The surface that this nanobody covers on glycerol dehydratase, a Bacillota enzyme, is a patchwork of exposed loops, a strand edge and the end of a helix, and it mixes greasy side chains with positive charge and open backbone. The target sequence used here may be one domain of the protein. Structures and binding effects alike are computed in these notes; nothing is measured.

Target, glycerol dehydratase: MIIKKPSIFIYTNEPDSAALKETCAGIEEEGLFFELKEMEKSALDELAWHAANDSMLGSGIGIRGNHIALQMRGLDKGYNIQSYQNPTKEQCRKLGANSARAIKKLAFKE
Starting nanobody: DVQLQASGGGSVQAGGSLRLSCVASQNISSFRWMGWYRQVPGSQRERVALIVNDGAIYAGSVEGRFTISRDNAKNSIYLQMNNLKPEDSAVYYCRAYSDGNYWGQGTQVTVSS

Predicted structure:
């Protein structure tokens, strides 16, 4: 039997490579697993919402080009916890960490 | 069955303060997150503030003026609203998520110039 580890989902469409790298690093710093999936053309809000709702953890991230958004299961599509257009590396790193901190019940990084 | 009861709305002059309260019928530590939303007639509800664990996230229009907080012992969250502006006038709703979405009744906030 294969036991699938609960993971934060990152759904992407042509993501900026630096944004993706920093986001993944943020999750790893917080000690949780993530799964990446390149999606067909979709709006940022669709990517984030589906990532959160497909994740067993209920935490998901959408990245489309240079736009990034953090979502949690139960929030309406488009009502993202955090979102940035043209984010800095630091913003991507913190958003990634916050996707994990939401699950760990820890305060968010600013 | 989860009940959320929002209160603390009222009328104030611009620059004034109000504190909203939302009391839950169950232990709020069991919710994945809670928050405050607001709605003016003819518009969709907009997010004002969310609290996830001890982390708070604010709409840009209220950042620095509003503070969301949580008191697990009282099964409550609060929204401290300082330096209120006429555009903050709305019906304010609390929301919680766990195994489903739960909304409180609205509380009216009116800010006059």
């Amino acid at each position: 039997m294969i036991i699938k580890k609960p993971s934060i989902f990152i759904y992407t469409n042509e993501p900026d490579s630096a944004a993706l790298k920093e986001t993944c690093a943020g999750i790893e710093e917080e000690g949780l697993f993530f799964e990446l999936k390149e999606m067909e053309k979709s709006a940022l809000d669709e990517l984030a919402w589906h990532a959160a709702n497909d994740s067993m953890l209920g935490s998901g991230i959408g990245i489309r080009g240079n736009h990034i958004a953090l979502q949690m299961r139960g929030l309406d599509k488009g009502y993202n916890i955090q979102s940035y257009q043209n984010p800095t590396k630091e913003q991507c790193r913190k958003l990634g960490a916050n996707s994990a901190r939401a699950i760990k019940k820890l305060a968010f990084k600013e | 069955d989860v009940q959320l009861q929002a209160s603390g709305g009222g009328s104030v002059q611009a620059g004034g303060s109000l504190r909203l309260s939302c009391v839950a019928s169950q232990n709020i530590s069991s919710f994945r997150w809670m928050g405050w939303y607001r709605q003016v007639p003819g518009s969709q509800r907009e997010r004002v503030a969310l609290i996830v664990n001890d982390g708070a996230i604010y709409a840009g229009s209220v950042e620095g003026r509003f503070t969301i907080s949580r008191d697990n012992a009282k099964n409550s969250i609060y929204l401290q609203m300082n330096n209120l502006k006429p555009e903050d006038s709305a019906v304010y709703y609390c929301r919680a998520y766990s195994d489903g979405n739960y909304w409180g009744q609205g509380t009216q906030v009116t800010v006059s110039s």

Numbering runs sequentially along each chain, not by an antibody scheme. In the starting model, CDR1 and CDR2 of the binder lie over target residues R101, K105, L106 and F108, with binder I57 against target I81. CDR3 and W33 cover the target loop R73 to L75, and framework R47 rests on target Y79. The starting nanobody is the first working design.

## N53P

N53 sits in CDR2. Its side chain hydrogen-bonds to the backbone of target R101 and lies against K105 and L106. The mutation puts proline there.

After N53P, the binder is predicted to show a loss in affinity relative to the working design, which stays unchanged. The modelled complex does not settle, so there are no new contacts to read. Proline's side chain cannot hydrogen-bond, which probably costs the link to the helix.

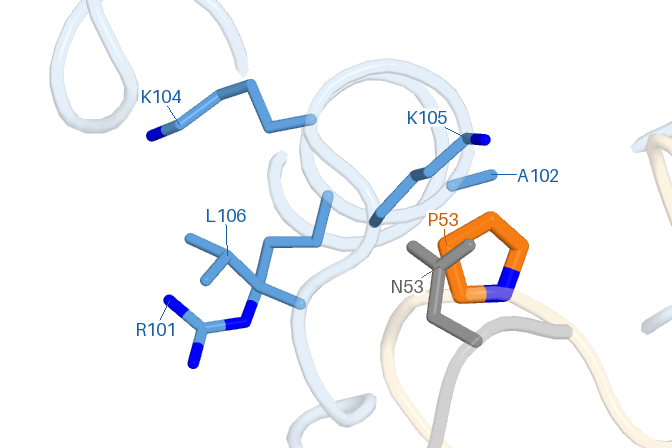
N53P, with the variant laid onto the earlier pose: old side chain gray, new one orange, and target residues R101, A102, K104, K105 and L106 blue. The close-ups each come from a single predicted structure, whose polar contacts are dashed; the discussion ignores those that don't recur across predictions.

## R32L

R32, in CDR1, reaches the backbone of target L57 with a side-chain hydrogen bond. Leucine replaces it.

The affinity of the R32L variant, set against the working design, is predicted to come out ahead, and the mutation is carried forward. L32 now rests on target M72, and neighbouring W33 gains a side-chain hydrogen bond to the backbone of R73. The likely reason is that an uncharged, greasy side chain suits methionine better than arginine does.

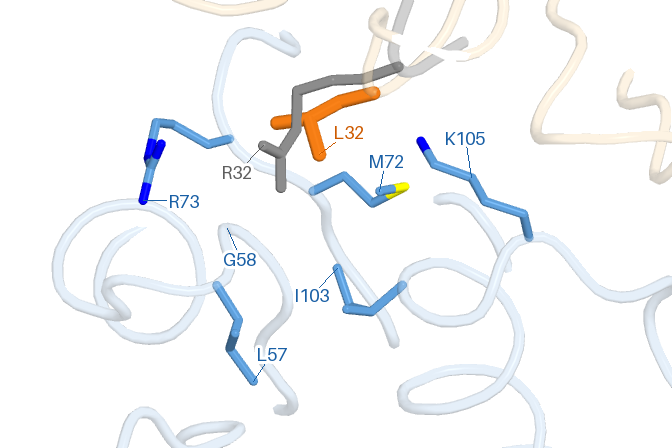
R32L in close-up, with target residues L57, G58, M72, R73, I103 and K105.

## V52L

V52, in CDR2, fits among target M72, A102 and F108. Leucine adds one carbon and moves the branch point further from the backbone.

Relative to the working design, V52L is predicted to bind worse, so valine stays. The model gives no dependable placement for L52. Both residues are greasy, so the inference is that this spot is sensitive to side-chain shape as well as to polarity.

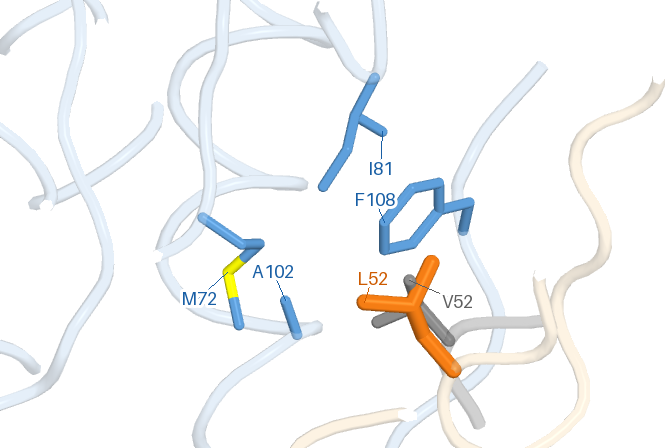
V52L in close-up, with target residues M72, I81, A102 and F108.

## S29F

S29, in CDR1, uses its backbone to hydrogen-bond with target K105. Phenylalanine replaces the small serine.

After S29F, the binder is expected to show parity in affinity with the working design, and the mutation is not kept. F29 makes the same backbone bond. Elsewhere, W33 leaves M72 and R95 loses its side-chain bond to the backbone of G74. A bond made by the backbone can survive a change of side chain, which may be why so little shifts.

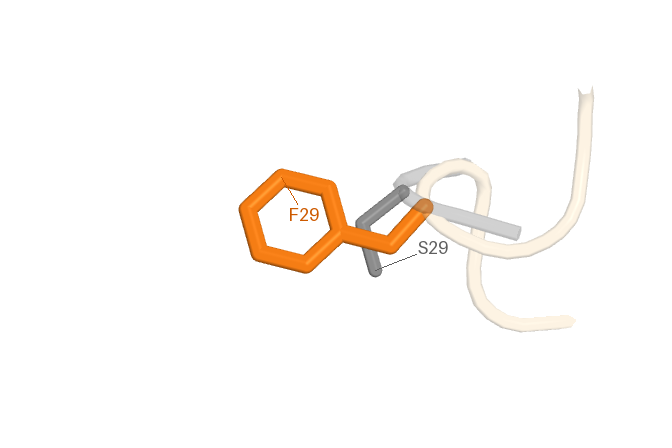
S29F in close-up, where no target residue is close enough to be drawn.

## L32F, D54L

Two mutations come together. L32 rests on target M72, while D54, in CDR2, lies against A107. They become phenylalanine and leucine.

The affinity of the L32F, D54L variant, set against the working design, is predicted to come out behind; neither mutation is kept. F32 still covers M72, but L54 has little contact with A107. R95 gains a salt bridge with D76, while V52 loses F108 and N53 loses its side-chain bond to the backbone of L106. Those CDR2 losses may outweigh the gain, though the pair cannot be separated.

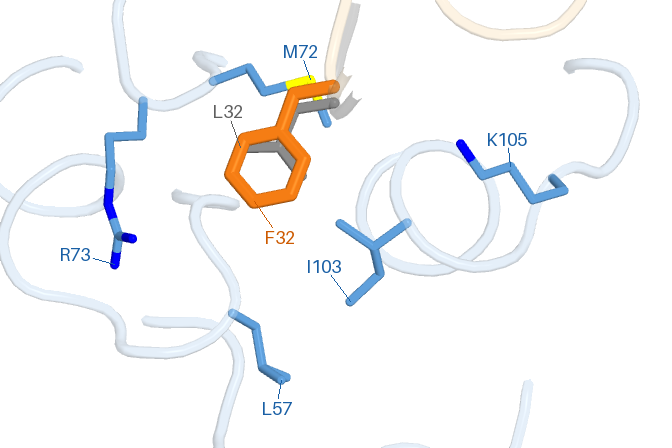
L32F in close-up, with target residues L57, M72, R73, I103 and K105.

## L32F, V52E

L32F returns, this time with V52E. L32 touches target M72, and V52 touches M72, A102 and F108.

Relative to the working design, L32F, V52E is predicted to bind far worse, and the working design stands. Neither new side chain has a reliable modelled position. Glutamate brings a negative charge to a greasy spot, a plausible cause, but L32F may contribute too.

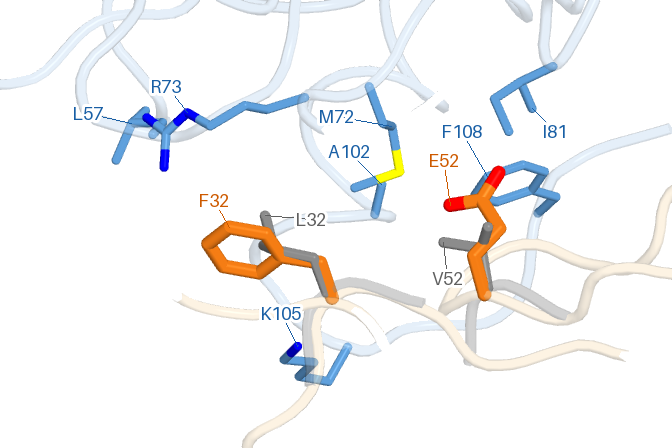
L32F and V52E, with the variant laid onto the earlier pose and target residues L57, M72, R73, I81, A102, K105 and F108 drawn.

## R95N

R95, in CDR3, holds the backbone of target G74 through a side-chain hydrogen bond. Asparagine is shorter and carries no charge.

After R95N, the binder is predicted to show a loss in affinity relative to the working design, so arginine stays. The model offers no trustworthy contacts for N95. Asparagine can still hydrogen-bond, so the loss probably reflects its shorter reach or missing charge.

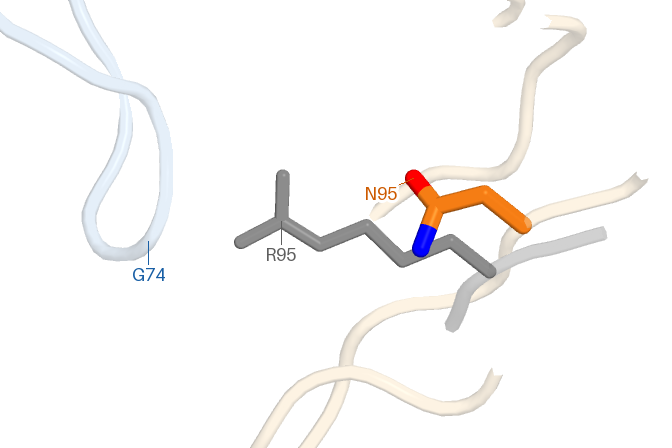
R95N in close-up, with target residue G74.

## F31W, L50F, I57L, Y97F

Four mutations arrive at once. F31 bonds to target K105 through its backbone, L50 rests on L75, I57 on I81, and Y97 on R73 and G74.

The affinity of the F31W, L50F, I57L, Y97F variant, set against the working design, is predicted to come out far behind. All four are dropped. None of the new residues has a settled pose, and nothing here shows which change does the damage.

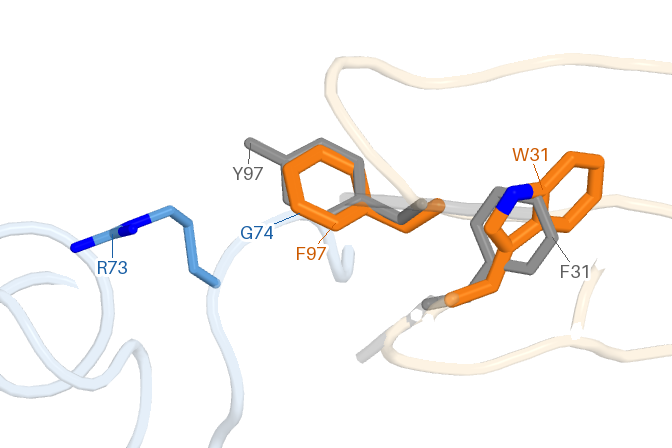
Y97F and F31W in close-up, with target residues R73 and G74.

## G55S, Y97N

G55, in CDR2, only grazes target F108, and Y97 lies against R73 and G74. Serine and asparagine replace them.

Relative to the working design, G55S, Y97N is predicted to bind far better, and both mutations are carried forward. S55 bonds through its side chain to the backbone of F108 and also rests on that residue, while N97 has only slight contact with the loop. R47 and N101 gain side-chain bonds to the backbones of N80 and G74, and R95 forms a salt bridge with D76. S29, N53 and D54 each lose a contact. Serine's added hydroxyl may help, but the pair is not yet separated.

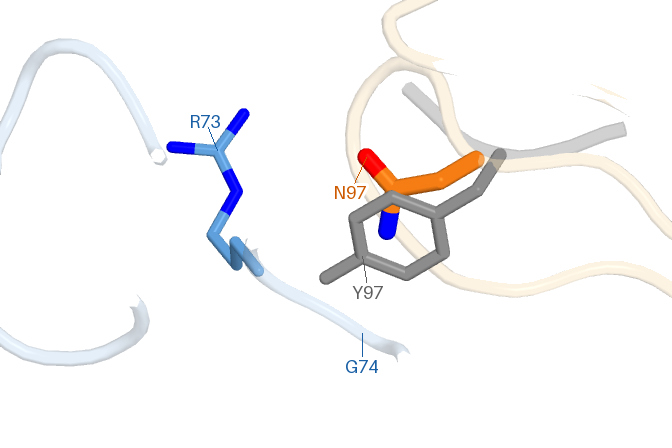
Y97N in close-up, with target residues R73 and G74.

## L50Y, S55N, I57V, N101W

L50 rests on target L75 and I57 on I81. S55 bonds to the backbone of F108, and N101 to that of G74, both through their side chains.

After L50Y, S55N, I57V, N101W, the binder is predicted to show a large loss in affinity relative to the working design, which stays as it is. No replacement has a dependable position. Four contact residues change together, so the cause cannot be assigned.

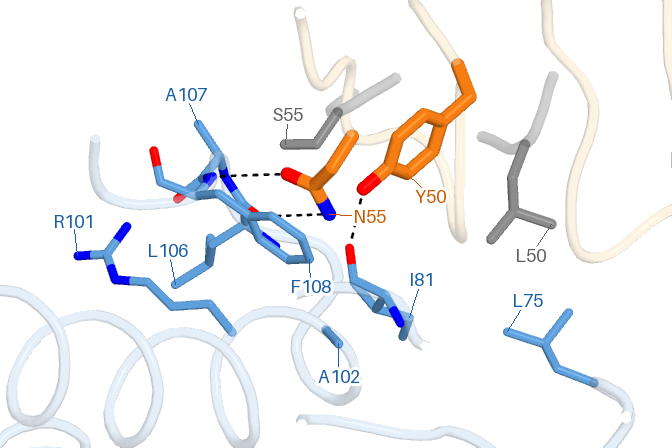
S55N and L50Y in close-up, with target residues L75, I81, R101, A102, L106, A107 and F108.

## R95H

R95 now forms a salt bridge with target D76. Histidine is shorter and mostly uncharged at neutral pH.

The affinity of the R95H variant, set against the working design, is predicted to come out far behind, and arginine stays again. H95 has no settled pose. A weakened charge pairing with D76 is the likely reason, in keeping with the poor predicted showing of neutral asparagine here.

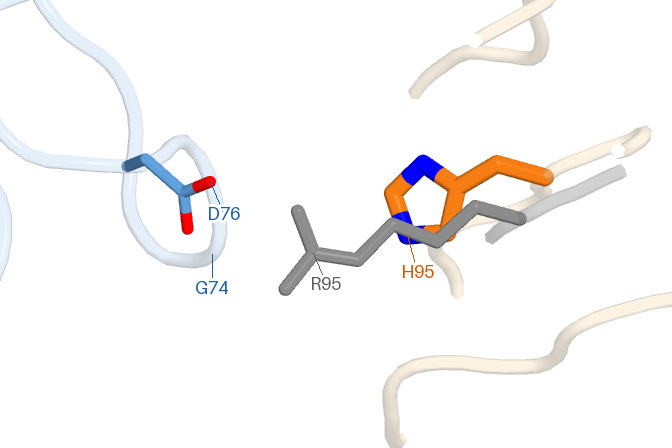
R95H in close-up, with target residues G74 and D76.

## S30F, L50K, V52K, N97H

S30 grazes target K105, and N97 grazes R73 and G74. L50 rests on L75, and V52 on M72, A102 and F108.

Relative to the working design, S30F, L50K, V52K, N97H is predicted to bind far worse, and none of the four is kept. The model places none of them reliably. Two lysines put charge where greasy side chains had been, which may explain much of the loss, though the other two mutations are not ruled out.

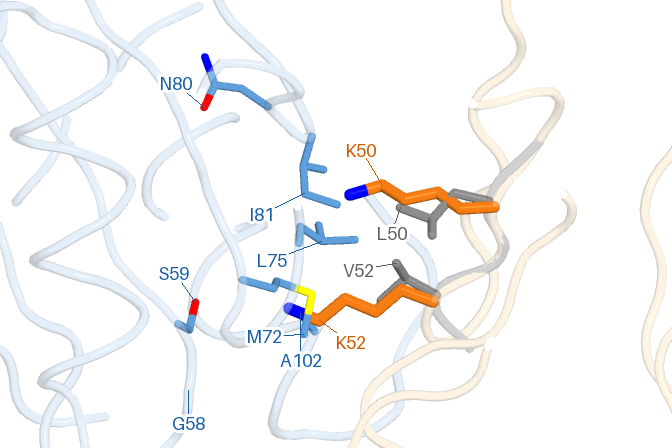
V52K and L50K, with the variant laid onto the earlier pose and target residues G58, S59, M72, L75, N80, I81 and A102 drawn.

## S29F, N97Y

S29 now has only light contact with target K105, as N97 does with R73 and G74. The variant tries phenylalanine at 29 again and restores tyrosine at 97.

After S29F, N97Y, the binder is expected to show parity in affinity with the working design, which is left alone. F29 rests on K105, Y97 covers R73 and G74, and R95 regains a side-chain bond to the backbone of G74, while N101 loses its packing there. The gains and the loss may roughly cancel.

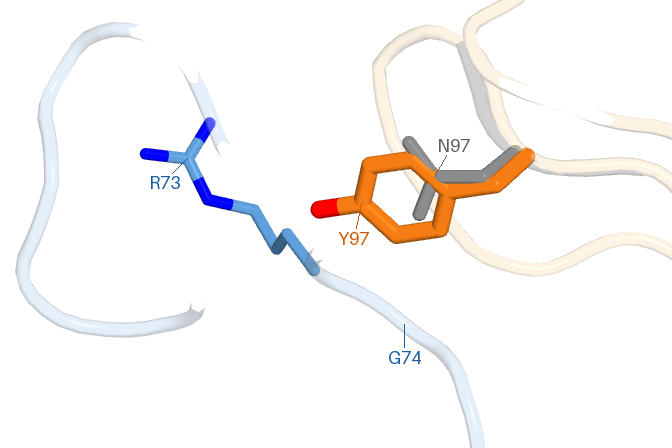
N97Y in close-up, with target residues R73 and G74.

## S29F, S30D, D54S, S98L

S29 and S30 graze target K105, S98 grazes R73, and D54 has no lasting contact. All four change together.

The affinity of the S29F, S30D, D54S, S98L variant, set against the working design, is predicted to come out ahead, and all four mutations are carried forward. F29 rests on K105 and bonds to it through its backbone, and L98 makes a backbone bond to R73. D30 and S54 touch the target only lightly. The extra contacts at 29 and 98 may help, but no single mutation can claim the gain.

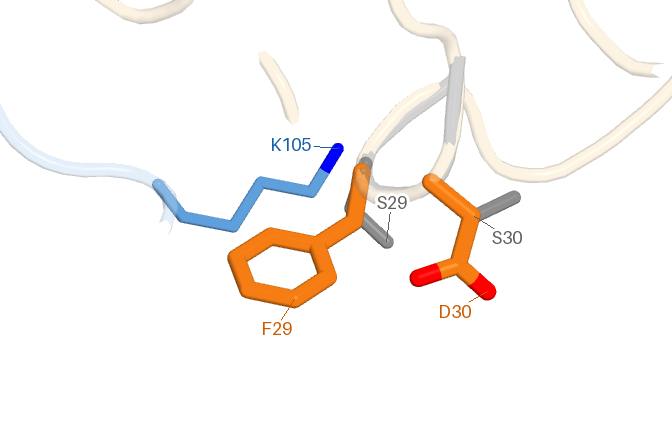
S29F and S30D in close-up, with target residue K105.

## I57Y, N97A

I57 rests on target I81, and N97 grazes R73 and G74. Tyrosine and alanine replace them.

Relative to the working design, I57Y, N97A is predicted to bind far worse, and both are dropped. Y57 keeps I81 and adds F108, and R95 gains a bond to the backbone of G74. In exchange, F29 loses its backbone bond to K105 and R47 its bond to the backbone of N80. These contacts do not clearly explain so large a drop.

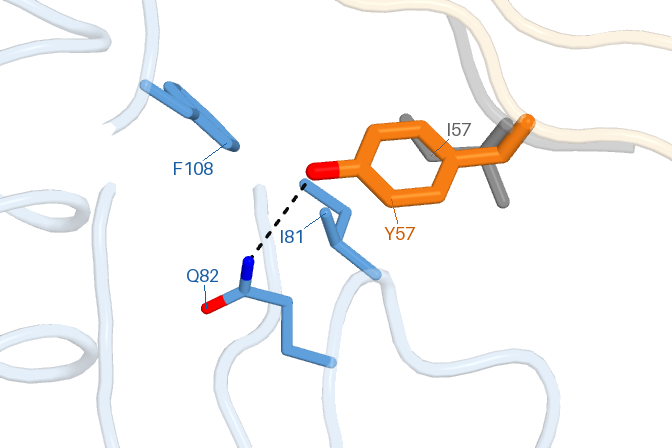
I57Y in close-up, with target residues I81, Q82 and F108.

## V52I

V52 still sits among target M72, A102 and F108. Isoleucine is as large as leucine but, like valine, branches next to the backbone.

After V52I, the binder is expected to show parity in affinity with the working design, so valine remains. I52 keeps all three contacts and adds I81. Since V52L is predicted to do worse, the position of the branch probably matters more here than size alone.

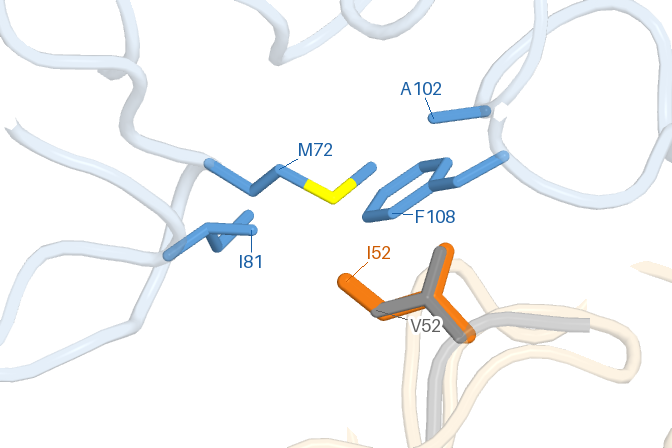
V52I in close-up, with target residues M72, I81, A102 and F108.

## S55G

S55 bonds through its side chain to the backbone of target F108 and rests on the same residue. Glycine removes that side chain.

The affinity of the S55G variant, set against the working design, is predicted to come out far behind, and serine stays. G55 has no lasting contact. R47 loses its bond to the backbone of N80 and V52 its contact with A102, while N97 gains a hydrogen bond to R73. Losing the hydroxyl is the likely cause, and this single change suggests that serine matters greatly in the present design.

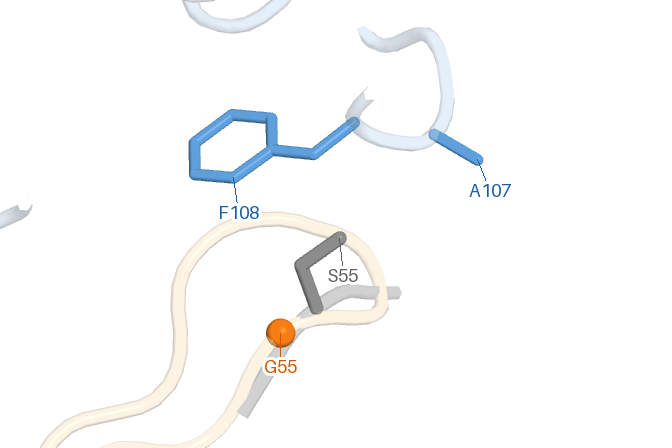
S55G in close-up, with target residues A107 and F108.

## N97K

N97 grazes target R73 and G74. Lysine is longer and positively charged.

Relative to the working design, N97K is predicted to bind worse, and asparagine stays. K97 lies against R73 and G74, and R95 gains a bond to the backbone of G74, but L32 loses R73 and L98 loses its backbone bond there. Placing one positive charge beside another is the likely problem.

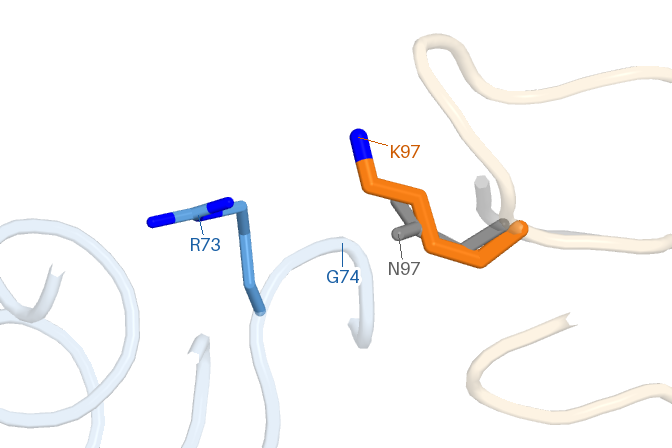
N97K in close-up, with target residues R73 and G74.

## V52F, L98F

V52 touches target M72, A102 and F108, and L98 bonds to R73 through its backbone. Both become phenylalanine.

After V52F, L98F, the binder is predicted to show a large loss in affinity relative to the working design, and neither mutation is kept. F98 keeps the backbone bond. F52 gains I81 but loses A102, and N53 loses its side-chain bonds to the backbones of A102 and L106. The bulky ring at 52 may be what disturbs N53, although L98F is not excluded.

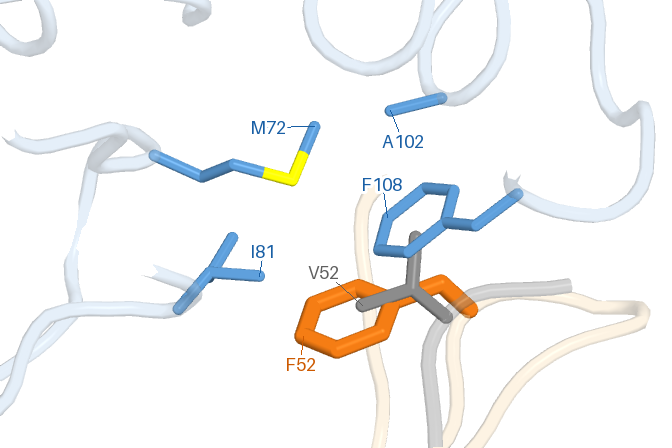
V52F in close-up, with target residues M72, I81, A102 and F108.

## The best design

The overall best is the working design as it stands after S29F, S30D, D54S and S98L, which also carries R32L, G55S and Y97N. It is predicted to bind far better than the starting nanobody.

Final nanobody: DVQLQASGGGSVQAGGSLRLSCVASQNIFDFLWMGWYRQVPGSQRERVALIVNSSAIYAGSVEGRFTISRDNAKNSIYLQMNNLKPEDSAVYYCRANLDGNYWGQGTQVTVSS

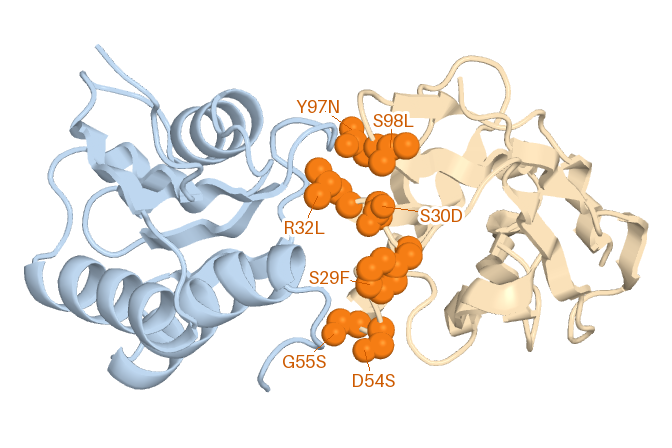
The whole final complex, with the target pale blue, the binder pale orange, and the side chains that differ from the start shown as orange spheres.

## What this target wants from a binder

The predictions favor a greasy centre ringed by precise polar contacts. Position 52 needs a compact side chain branched next to the backbone: valine and isoleucine are predicted to do equally well and leucine less well, while the variants with charge or an aromatic ring there, all carrying other mutations too, are predicted to fall far behind. Leucine at 32 suits M72 better than arginine does; phenylalanine appears only in losing combinations.

Serine at 55 and arginine at 95 are the clearest polar needs. The first reaches the backbone of F108, the second pairs with D76, and each single replacement tried is predicted to cost affinity. Asparagine at 53 reaches the helix and the loop after it, and proline does not replace it. Position 97 is more tolerant, since asparagine and tyrosine appear interchangeable, but lysine beside R73 is best avoided.

Some lessons stay tentative. Phenylalanine at 29 is neutral alone and belongs to a winning group, as does leucine at 98. L50 and I57 are best left alone, since every variant that changes them is predicted to do far worse, though always alongside other mutations.